# A nanobody against a spider metalloendopeptidase

The starting design is a nanobody that meets its target, a metalloendopeptidase from Araneoidea, with all three CDR loops and part of its framework. Both chains are numbered sequentially, without an antibody numbering scheme.

Target: MALPSRVTSENEAAEKKGEDDEADEKNDAWEIRYEIDPILDFKRRHLENAMDEIEKYSRIQFLPRTTQRCYLNITKDDGCYFNSGDNCFQIISLGVGCRDFGTILHELLHVFGFEHEHNRPDRDEHLVIHWENIEEEHKIQFEKLETSKYLWNDFPIDYESIMIYDSYSFSKNDLMTIERKNGGELVRNNKLSEIDKEKLRKL

Starting nanobody: QVQLQESGGGLVQPGGSLRLSCAASGSISKILTMGWYRQAPGKQRELVAAISIVGSINYADSVKGRFTISRDNAKNTVYLQMNSLKPEDTAVYYCTARTLVNWQDYWGQGTQVTVSS

Predicted complex (target, then binder):
């Protein structure tokens, strides 16, 4: 079972470097230079397929790092997470249980400012958070984002989003931590939804 | 690091207009949200307006219909068009920018807006 994704610091996409701005014509692509730890080589195809899926619906371009100082480091550590690091060196951890296509896609989207659906400023209009069932150290993962800082205010909540937590995420007692306000269980998704694609097109 | 430079403040009569500008320098591709807060002496700082990199906008209720926020991505600049100004709009207006790095907020030095006869 894949571990719930967590964000330990703010997300930041890799910056376009000055050298890259010298192309023959203006380049609107959002270039991400990356390295994949050799210990993850057996999952390289899954990683590349997830990158391809994001590129298909966006102006994002993933390129292997050569000499760039700023890049996305995809590595094995404990758990599933994205860490924006020092604005230049960013980390995705794909630990044990974190290496399926859907989880990889989820973590890559954090690089571009995608947030979990339950952190939406308007989430209480749509979802019920059962705080009493959440592990104490993980309650911070359920805090709402401020409307002024949230990118996607013009989009409705998306229960099909790759950024959905399932209803038992971070449960301390096997009871639901999140459910739909009109009833119904949230389940983990494994592909980009139509709204996820629409958001990517706007980047 | 992101640096923010405001301009356009000043003294204006009630009912008048001002246009504030805030230019960001540094790593502009990292700036997800830009906006304006204001603070009058002895009062709490309050949101005025914010705009995201994808064009999503949020206004404080007190300025809706009178203020318009916009963003020029080519110039990395956010603007606040302030119409139908009232004495209660008098405050120091601060430009803000938010990046994904540690969800860190950057602030300008502020520009004074005074609405008075």
């Amino acid at each position: 079972m894949a571990l719930p994704s967590r964000v330990t610091s703010e997300n930041e996409a890799a910056e376009k470097k000055g050298e890259d701005d010298e192309a023959d014509e203006k380049n609107d692509a959002w270039e991400i230079r990356y390295e994949i730890d050799p210990i993850l080589d057996f999952k390289r195809r899954h990683l590349e397929n997830a990158m391809d899926e994001i590129e298909k619906y966006s102006r994002i371009q993933f390129l292997p790092r050569t000499t760039q100082r700023c890049y996305l480091n995809i590595t094995k550590d404990d758990g599933c997470y994205f860490n924006s690091g020092d604005n230049c060196f960013q980390i995705i951890s794909l630990g044990v249980g974190c290496r399926d296509f859907g989880t990889i896609l989820h973590e890559l989207l954090h690089v571009f400012g995608f947030e979990h659906e339950h952190n939406r400023p308007d989430r209480d209009e749509h979802l019920v958070i059962h705080w009493e069932n959440i592990e104490e150290e993980h309650k911070i993962q359920f805090e709402k984002l401020e409307t002024s800082k949230y990118l996607w205010n013009d989009f409705p909540i998306d229960y099909e989003s790759i950024m959905i937590y399932d209803s038992y995420s971070f449960s301390k007692n096997d009871l639901m931590t999140i459910e739909r306000k009109n009833g119904g269980e949230l389940v983990r998704n494994n592909k980009l939804s139509e709204i996820d694609k629409e958001k990517l097109r706007k980047l | 690091q992101v640096q923010l430079q405001e301009s356009g403040g000043g003294l204006v009569q009630p009912g008048g207009s001002l246009r504030l500008s805030c230019a960001a320098s540094g790593s502009i591709s990292k700036i997800l949200t830009m906006g304006w807060y204001r603070q009058a002496p002895g009062k709490q700082r309050e949101l005025v307006a914010a705009i995201s990199i994808v064009g999503s906008i949020n206004y404080a209720d007190s300025v809706k219909g009178r203020f318009t926020i916009s963003r020029d991505n080519a110039k990395n600049t956010v603007y606040l068009q302030m119409n139908s100004l009232k004495p209660e709009d008098t405050a120091v207006y601060y430009c803000t920018a938010r990046t994904l790095v540690n969800w860190q907020d950057y602030w300008g030095q502020g520009t004074q807006v005074t609405v008075s006869s």

All structures here are predicted, and every binding outcome is computed from them rather than measured.

Much of the interface lies along the target loop from Thr147 to Trp152. The binder's Leu32, Thr33, Leu47, Ala50 and Asn58 rest on it, and Ser52 hydrogen-bonds to the backbone of target Leu151. Binder Val54 touches target Trp152, Lys202 and Leu203. In CDR3, Arg98 and Asp105 engage target Lys149, while Val101 and Trp103 reach target Asn87 and Glu115, respectively.

Each mutant carries replacements in the binder and is compared with the parent, the best design so far.

## S56Y

Predicted affinity after S56Y stands below the parent's. Ser56, in CDR2, grazes target Leu151, Asn153 and Asp154. With tyrosine no reliable pose emerges, perhaps because the ring needs more room than this spot offers.

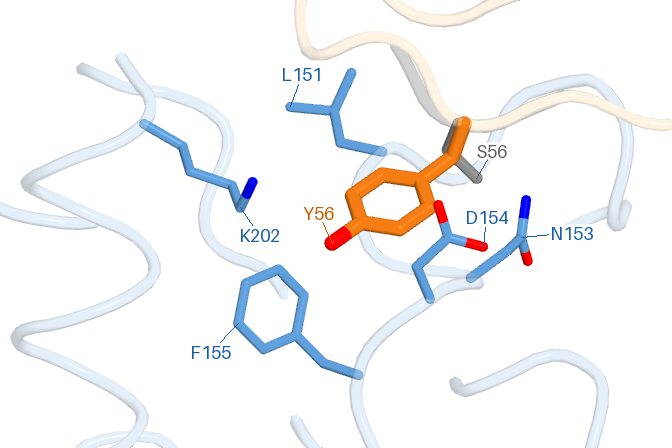
S56Y overlaid on the parent's pose near target Leu151, Asn153 and Asp154, with the old side chain gray, the new one orange and target residues blue. These views use one predicted model apiece and draw its polar contacts as dashes; the description keeps to bonds found in a majority of the models.

## I53D and L100F

The expected effect of I53D with L100F is detrimental. Ile53, in CDR2, only brushes target Leu151, and Leu100, in CDR3, skims target Val111 and Gly113. The mutant cannot be placed confidently. A charge beside nonpolar Leu151 could be costly, but either replacement may be responsible.

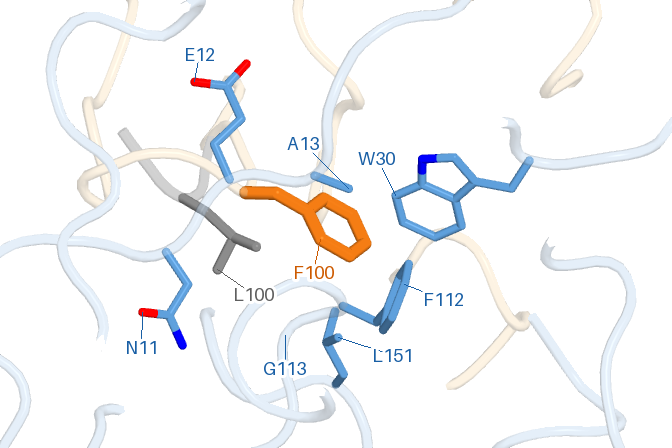
L100F overlaid on the parent's pose near target Trp30, Phe112 and Gly113.

## L100F and N102S

L100F with N102S gives a binder predicted to be about equivalent to the parent, which is kept. In a shifted pose, Phe100 lies against target Trp30, Ile32, Gln90 and Val111, while Ser102, like the asparagine before it, stays loosely near target Ser84 and Gly85. The ring can be accommodated, but added contact need not bring a gain.

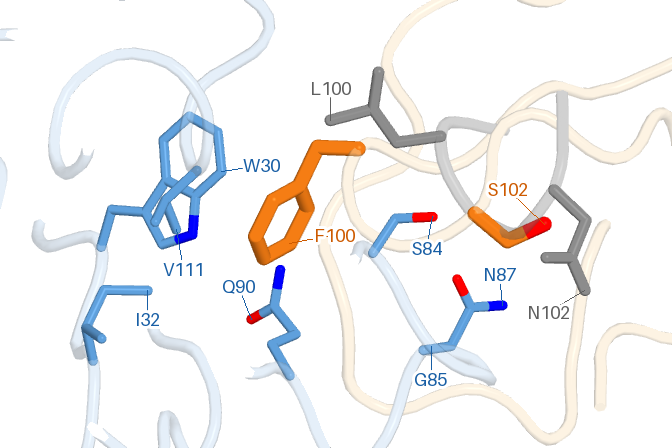
L100F and N102S with target Trp30, Ile32, Ser84 and Gln90.

## S56V

Modelled affinity after S56V falls below the parent's. Serine's light contact with the loop around target Asn153 again gives way to an uncertain pose. Valine is far smaller than tyrosine, so even modest bulk, or removal of the small hydroxyl side chain, may be unwelcome.

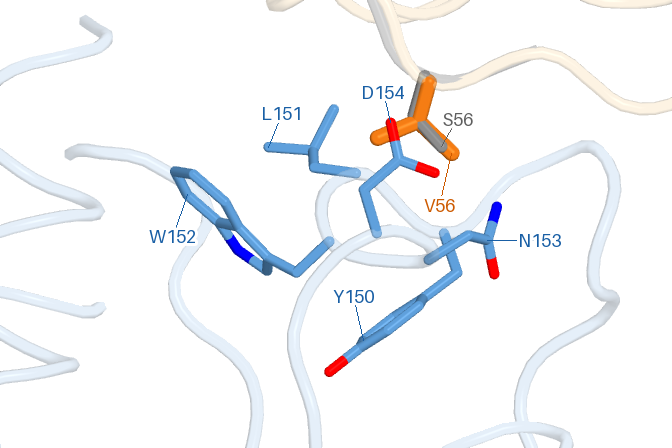
S56V overlaid on the parent's pose near target Leu151, Asn153 and Asp154.

## S56N and L100F

Together, S56N and L100F have a detrimental predicted effect, and no dependable pose remains. Since Phe100 is tolerated alongside Ser102, suspicion falls on Asn56: polarity alone may not substitute for serine's compact shape.

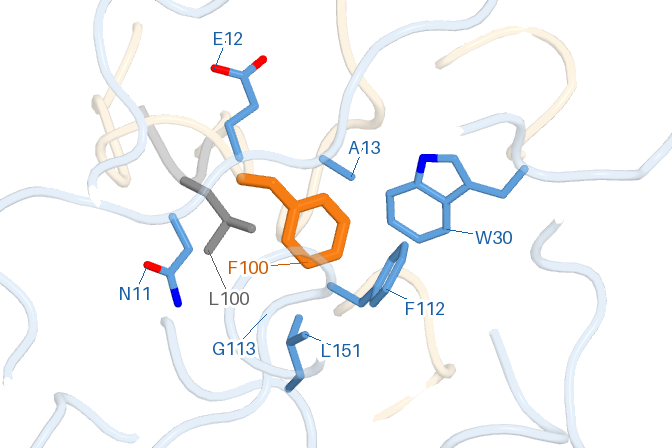
L100F overlaid on the parent's pose near target Trp30, Gly113 and Leu151.

## R98K and V101F

R98K with V101F makes the nanobody a better predicted binder, and this mutant becomes the parent. Lys98 gives up arginine's hydrogen bond to the backbone of target Lys149. Position 101 leaves target Asn87, and its new ring settles on target Ile32 and Gln90. The pose shifts, parting binder Trp103 from target Glu115. Burial of the ring plausibly outweighs the losses, though neither replacement is tested alone.

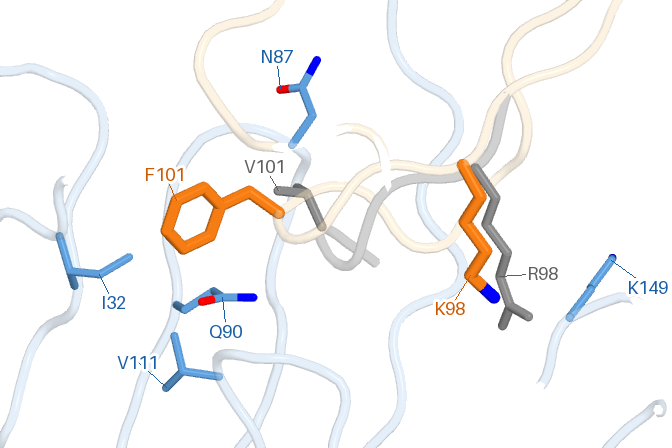
V101F and R98K, with the old binder overlaid on the new pose, near target Ile32, Gln90 and Lys149.

## K30Y and V54L

Predicted affinity after K30Y and V54L stands far below the parent's. In the parent, CDR1's Lys30 rests on target Asp28 and Trp30, and Val54 on target Trp152 and Lys202. The mutant has no convincing pose. Extra bulk at either site could disturb an existing fit.

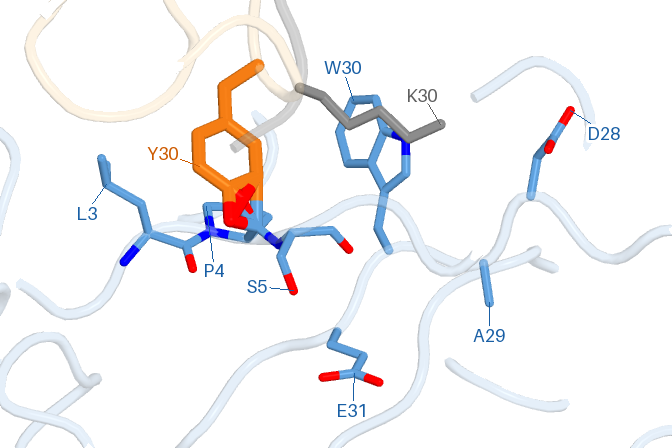
K30Y with target Asp28, Ala29 and Trp30.

## S56D, K98R and L100S

The computed effect of S56D, K98R and L100S is strongly detrimental, leaving the pose unresolved. Asp56 would bring negative charge near target Asp154, Arg98 restores the original residue beside target Lys149, and Ser100 removes a nonpolar side chain from target Trp30. Repulsion and lost packing are both plausible but cannot be separated.

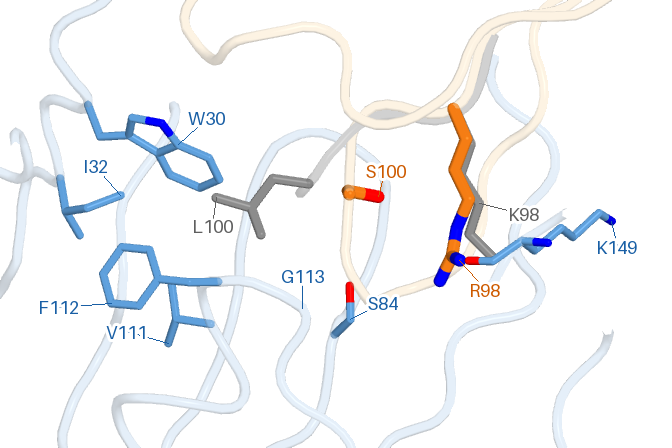
L100S and K98R overlaid on the parent's pose near target Trp30 and Lys149.

## W103R

W103R yields a better predicted binder and is carried forward. Trp103 leans on target Ser84, whereas Arg103 lies along target Phe82 and hydrogen-bonds to the backbone of target His110 and Val111. The pose adjusts, and binder Val54 regains target Leu203. Arginine seems to suit this site because its long chain can pack while its guanidinium group donates hydrogen bonds to backbone carbonyls.

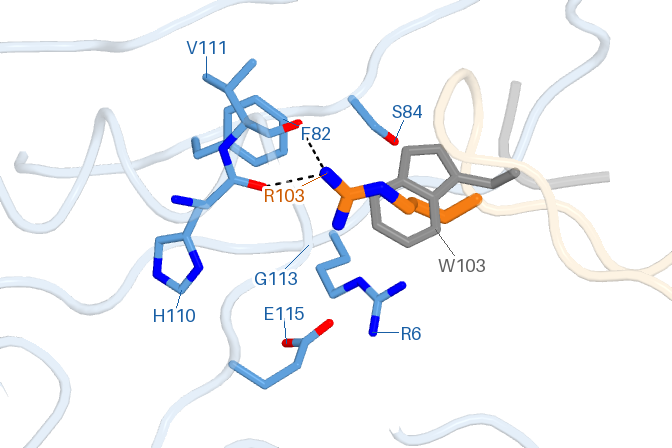
W103R with target Phe82, Ser84, His110 and Val111.

## S29G, K30P and N58T

Modelled affinity after S29G, K30P and N58T rises above the parent's, and all three are retained. Position 29 makes no lasting contact before or after, and Pro30 keeps lysine's contact with target Trp30. In CDR2, Thr58 preserves packing on target Thr147, adds a hydrogen bond to its backbone and reaches target Ser148.

As the pose shifts, binder Ser56 gains a hydrogen bond to target Asn153, and framework Tyr37 loses one to target Ser148. Thr58 offers the most visible explanation, but glycine and proline may also help by reshaping CDR1.

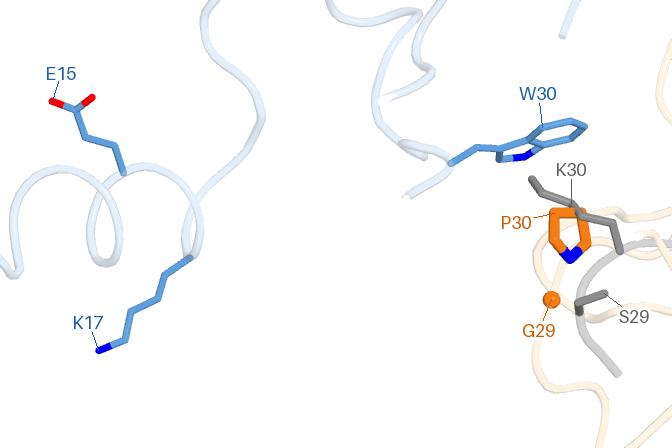
K30P and S29G with target Glu15, Lys17 and Trp30.

## Q104K

Essentially no effect on affinity is expected from Q104K, so the parent stays. Neither glutamine nor lysine at this CDR3 position holds a steady contact, and binder Phe101 slips off target Gln90. The added charge finds no lasting partner.

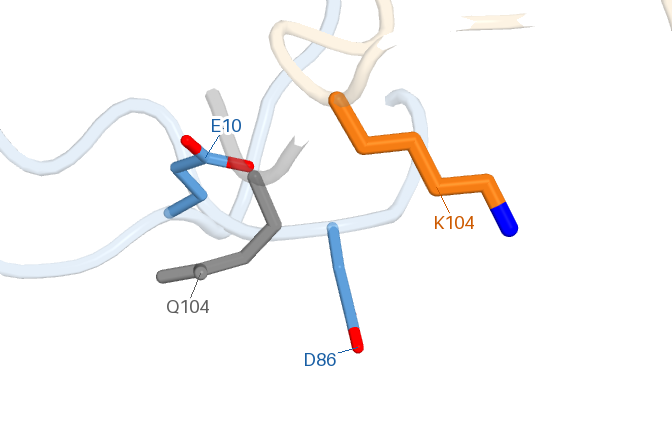
Q104K with target Glu10 and Asp86.

## T33I and Q104K

T33I with Q104K produces a better predicted binder, which becomes the parent. Thr33 only grazes target Ser148 and Leu151, but the more hydrophobic Ile33 packs against target Lys149 and Leu151. Lys104 now forms a salt bridge with target Asp86. Binder Lys98 is no longer close to the like charge of target Lys149, and Phe101 again leaves target Gln90.

Because Q104K alone changes little, Ile33 appears to make the difference, through its own packing and perhaps by helping Lys104 reach its partner.

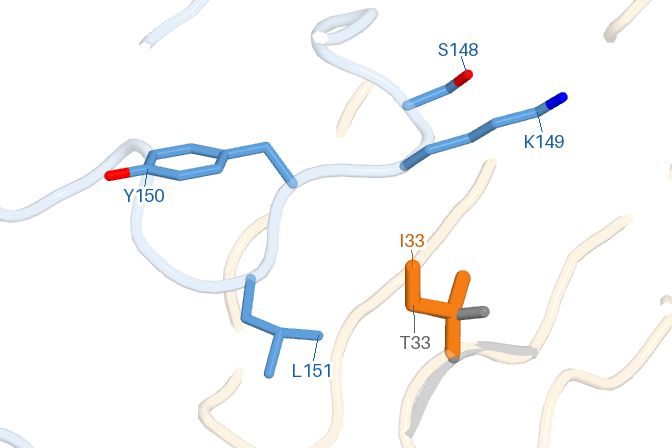
T33I, with the old binder overlaid on the new pose, near target Ser148, Lys149 and Leu151.

## S27N, G29I and K104F

Predicted affinity after S27N, G29I and K104F is lower than the parent's. Position 27 loses its faint contact with target Asp21 and Glu25, position 29 still has no steady partner, and Phe104 cannot keep the salt bridge to target Asp86. In the shifted pose, binder Leu32 and Leu100 gain target Trp30 and Phe101 regains target Gln90, but Arg103 loses its hold on target Phe82, His110 and Val111. The new packing apparently fails to repay the lost polar anchors.

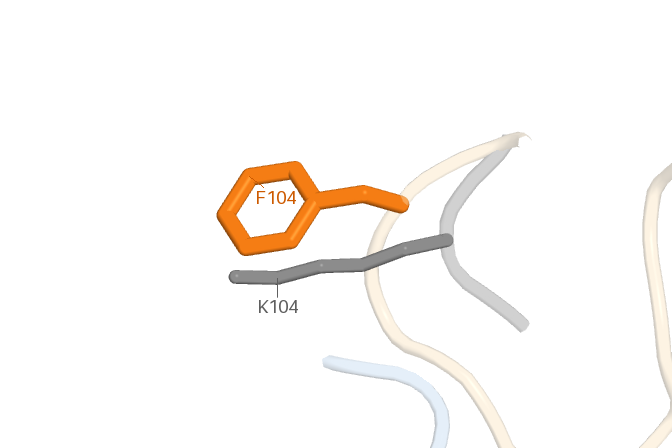
K104F, with the old binder overlaid on the new pose and no target residue close enough to draw.

## L32R and T58S

The expected effect of L32R with T58S is strongly detrimental. Arg32 still touches target Leu151 and adds a salt bridge to target Glu115. Ser58, lacking threonine's methyl group, stays on target Thr147 but loses the backbone hydrogen bond and target Ser148. The pose moves, breaking the backbone hydrogen bonds from binder Leu100 to target Gln90 and from binder Phe101 to target Cys88. A new salt bridge can thus accompany a poorer overall fit.

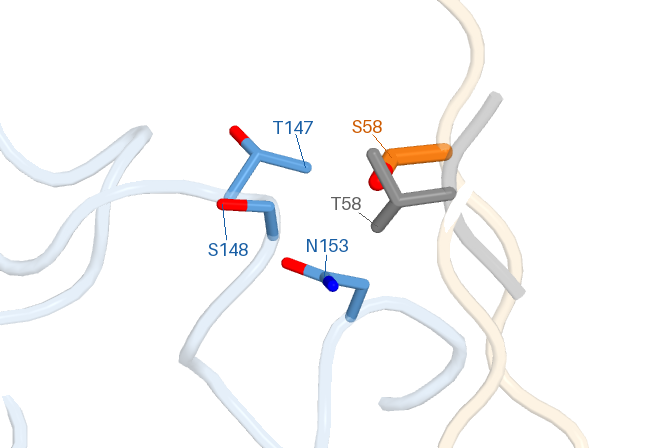
T58S with target Thr147, Ser148 and Asn153.

## V54L and G55N

V54L with G55N makes the nanobody a poorer predicted binder. Leu54 keeps valine's partners and adds target Leu151, while Asn55 loses glycine's slight contact with target Asp154. Binder Ser52 disengages from target Leu151, and Thr58 loses its hydrogen bond to target Thr147. Either larger side chain may be displacing the CDR2 turn.

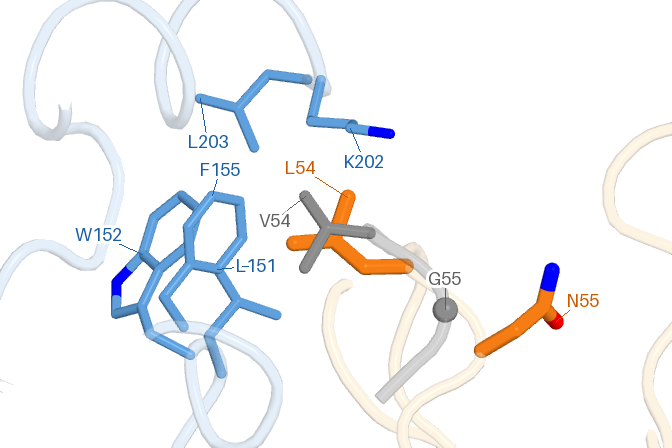
V54L and G55N with target Leu151, Trp152, Lys202 and Leu203.

## S27H and T58L

Modelled affinity after S27H and T58L drops below the parent's. His27 loses serine's light touch on target Asp21 and Glu25. Leu58 still packs on target Thr147 and Ser148 but has no hydroxyl for the hydrogen bond. The links from binder Ser56 to target Asn153 and binder Lys104 to target Asp86 also disappear. Threonine may offer both shape and polarity here, although neither Ser58 nor Leu58 is tested alone.

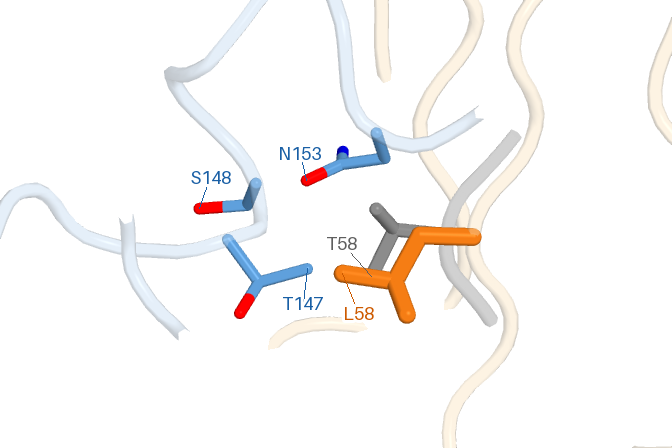
T58L with target Thr147, Ser148 and Asn153.

## R103L

The predicted effect of R103L is detrimental. Leucine keeps target Ser84 but loses target Phe82 and the hydrogen bonds to target His110 and Val111. The pose shifts: binder Phe101 trades target Ile32 for Gln90, Ile53 leaves target Trp30, and Lys104 loses packing on target Asp86. As with tryptophan, hydrophobic bulk seems a poor substitute for arginine's reach and hydrogen bonding.

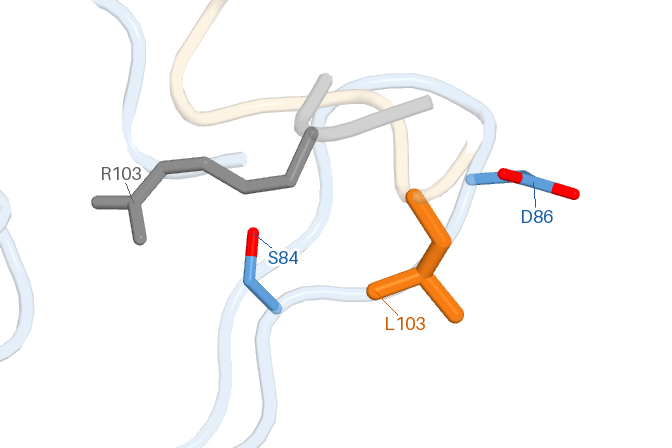
R103L, with the old binder overlaid on the new pose, near target Ser84 and Asp86.

## The final design

The best design carries S29G, K30P, T33I, N58T, R98K, V101F, W103R and Q104K. Its predicted binding is far better than the starting design's, and its interface is modelled with confidence.

Final nanobody: QVQLQESGGGLVQPGGSLRLSCAASGSIGPILIMGWYRQAPGKQRELVAAISIVGSITYADSVKGRFTISRDNAKNTVYLQMNSLKPEDTAVYYCTAKTLFNRKDYWGQGTQVTVSS

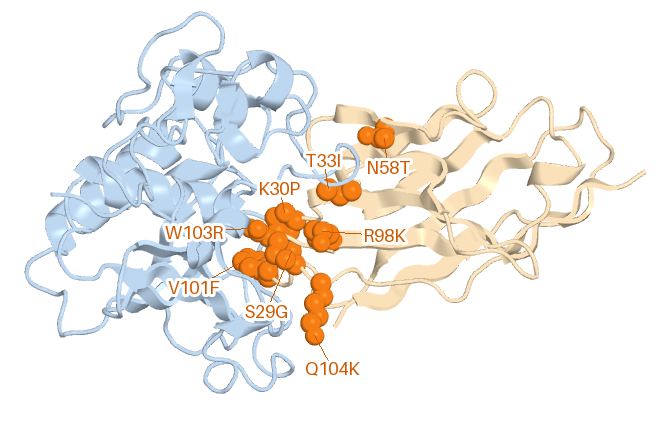
The final complex, with the target pale blue, the binder pale orange and side chains that differ from the start as orange spheres.

## What this target wants

Along the target loop from Thr147 to Asp154, the predictions favor nonpolar packing from binder Leu32, Ile33 and Val54, supported by framework Leu47 and by Ala50. Small hydroxyl side chains supply the hydrogen bonds: Ser52 to target Leu151, Ser56 to target Asn153 and Thr58 to target Thr147. Binder Pro30 and Ile53 cover target Trp30.

In CDR3, they favor a hydrophobic residue at 100 and an aromatic ring at 101 against target Ile32 and Cys88, with both backbones hydrogen-bonded to the target. Arg103, supported by single replacements in both directions, reaches the backbone of target His110 and Val111. Lys104 pairs with target Asp86 when Ile33 is present.

The predictions argue against replacing Ser56 or putting a hydrophobic residue at 103 and, less directly, against enlarging the turn at 54 and 55 or exchanging Thr58. Above all, they disfavor new contacts gained at the expense of the hydrogen bonds that hold CDR2 and CDR3 against the target.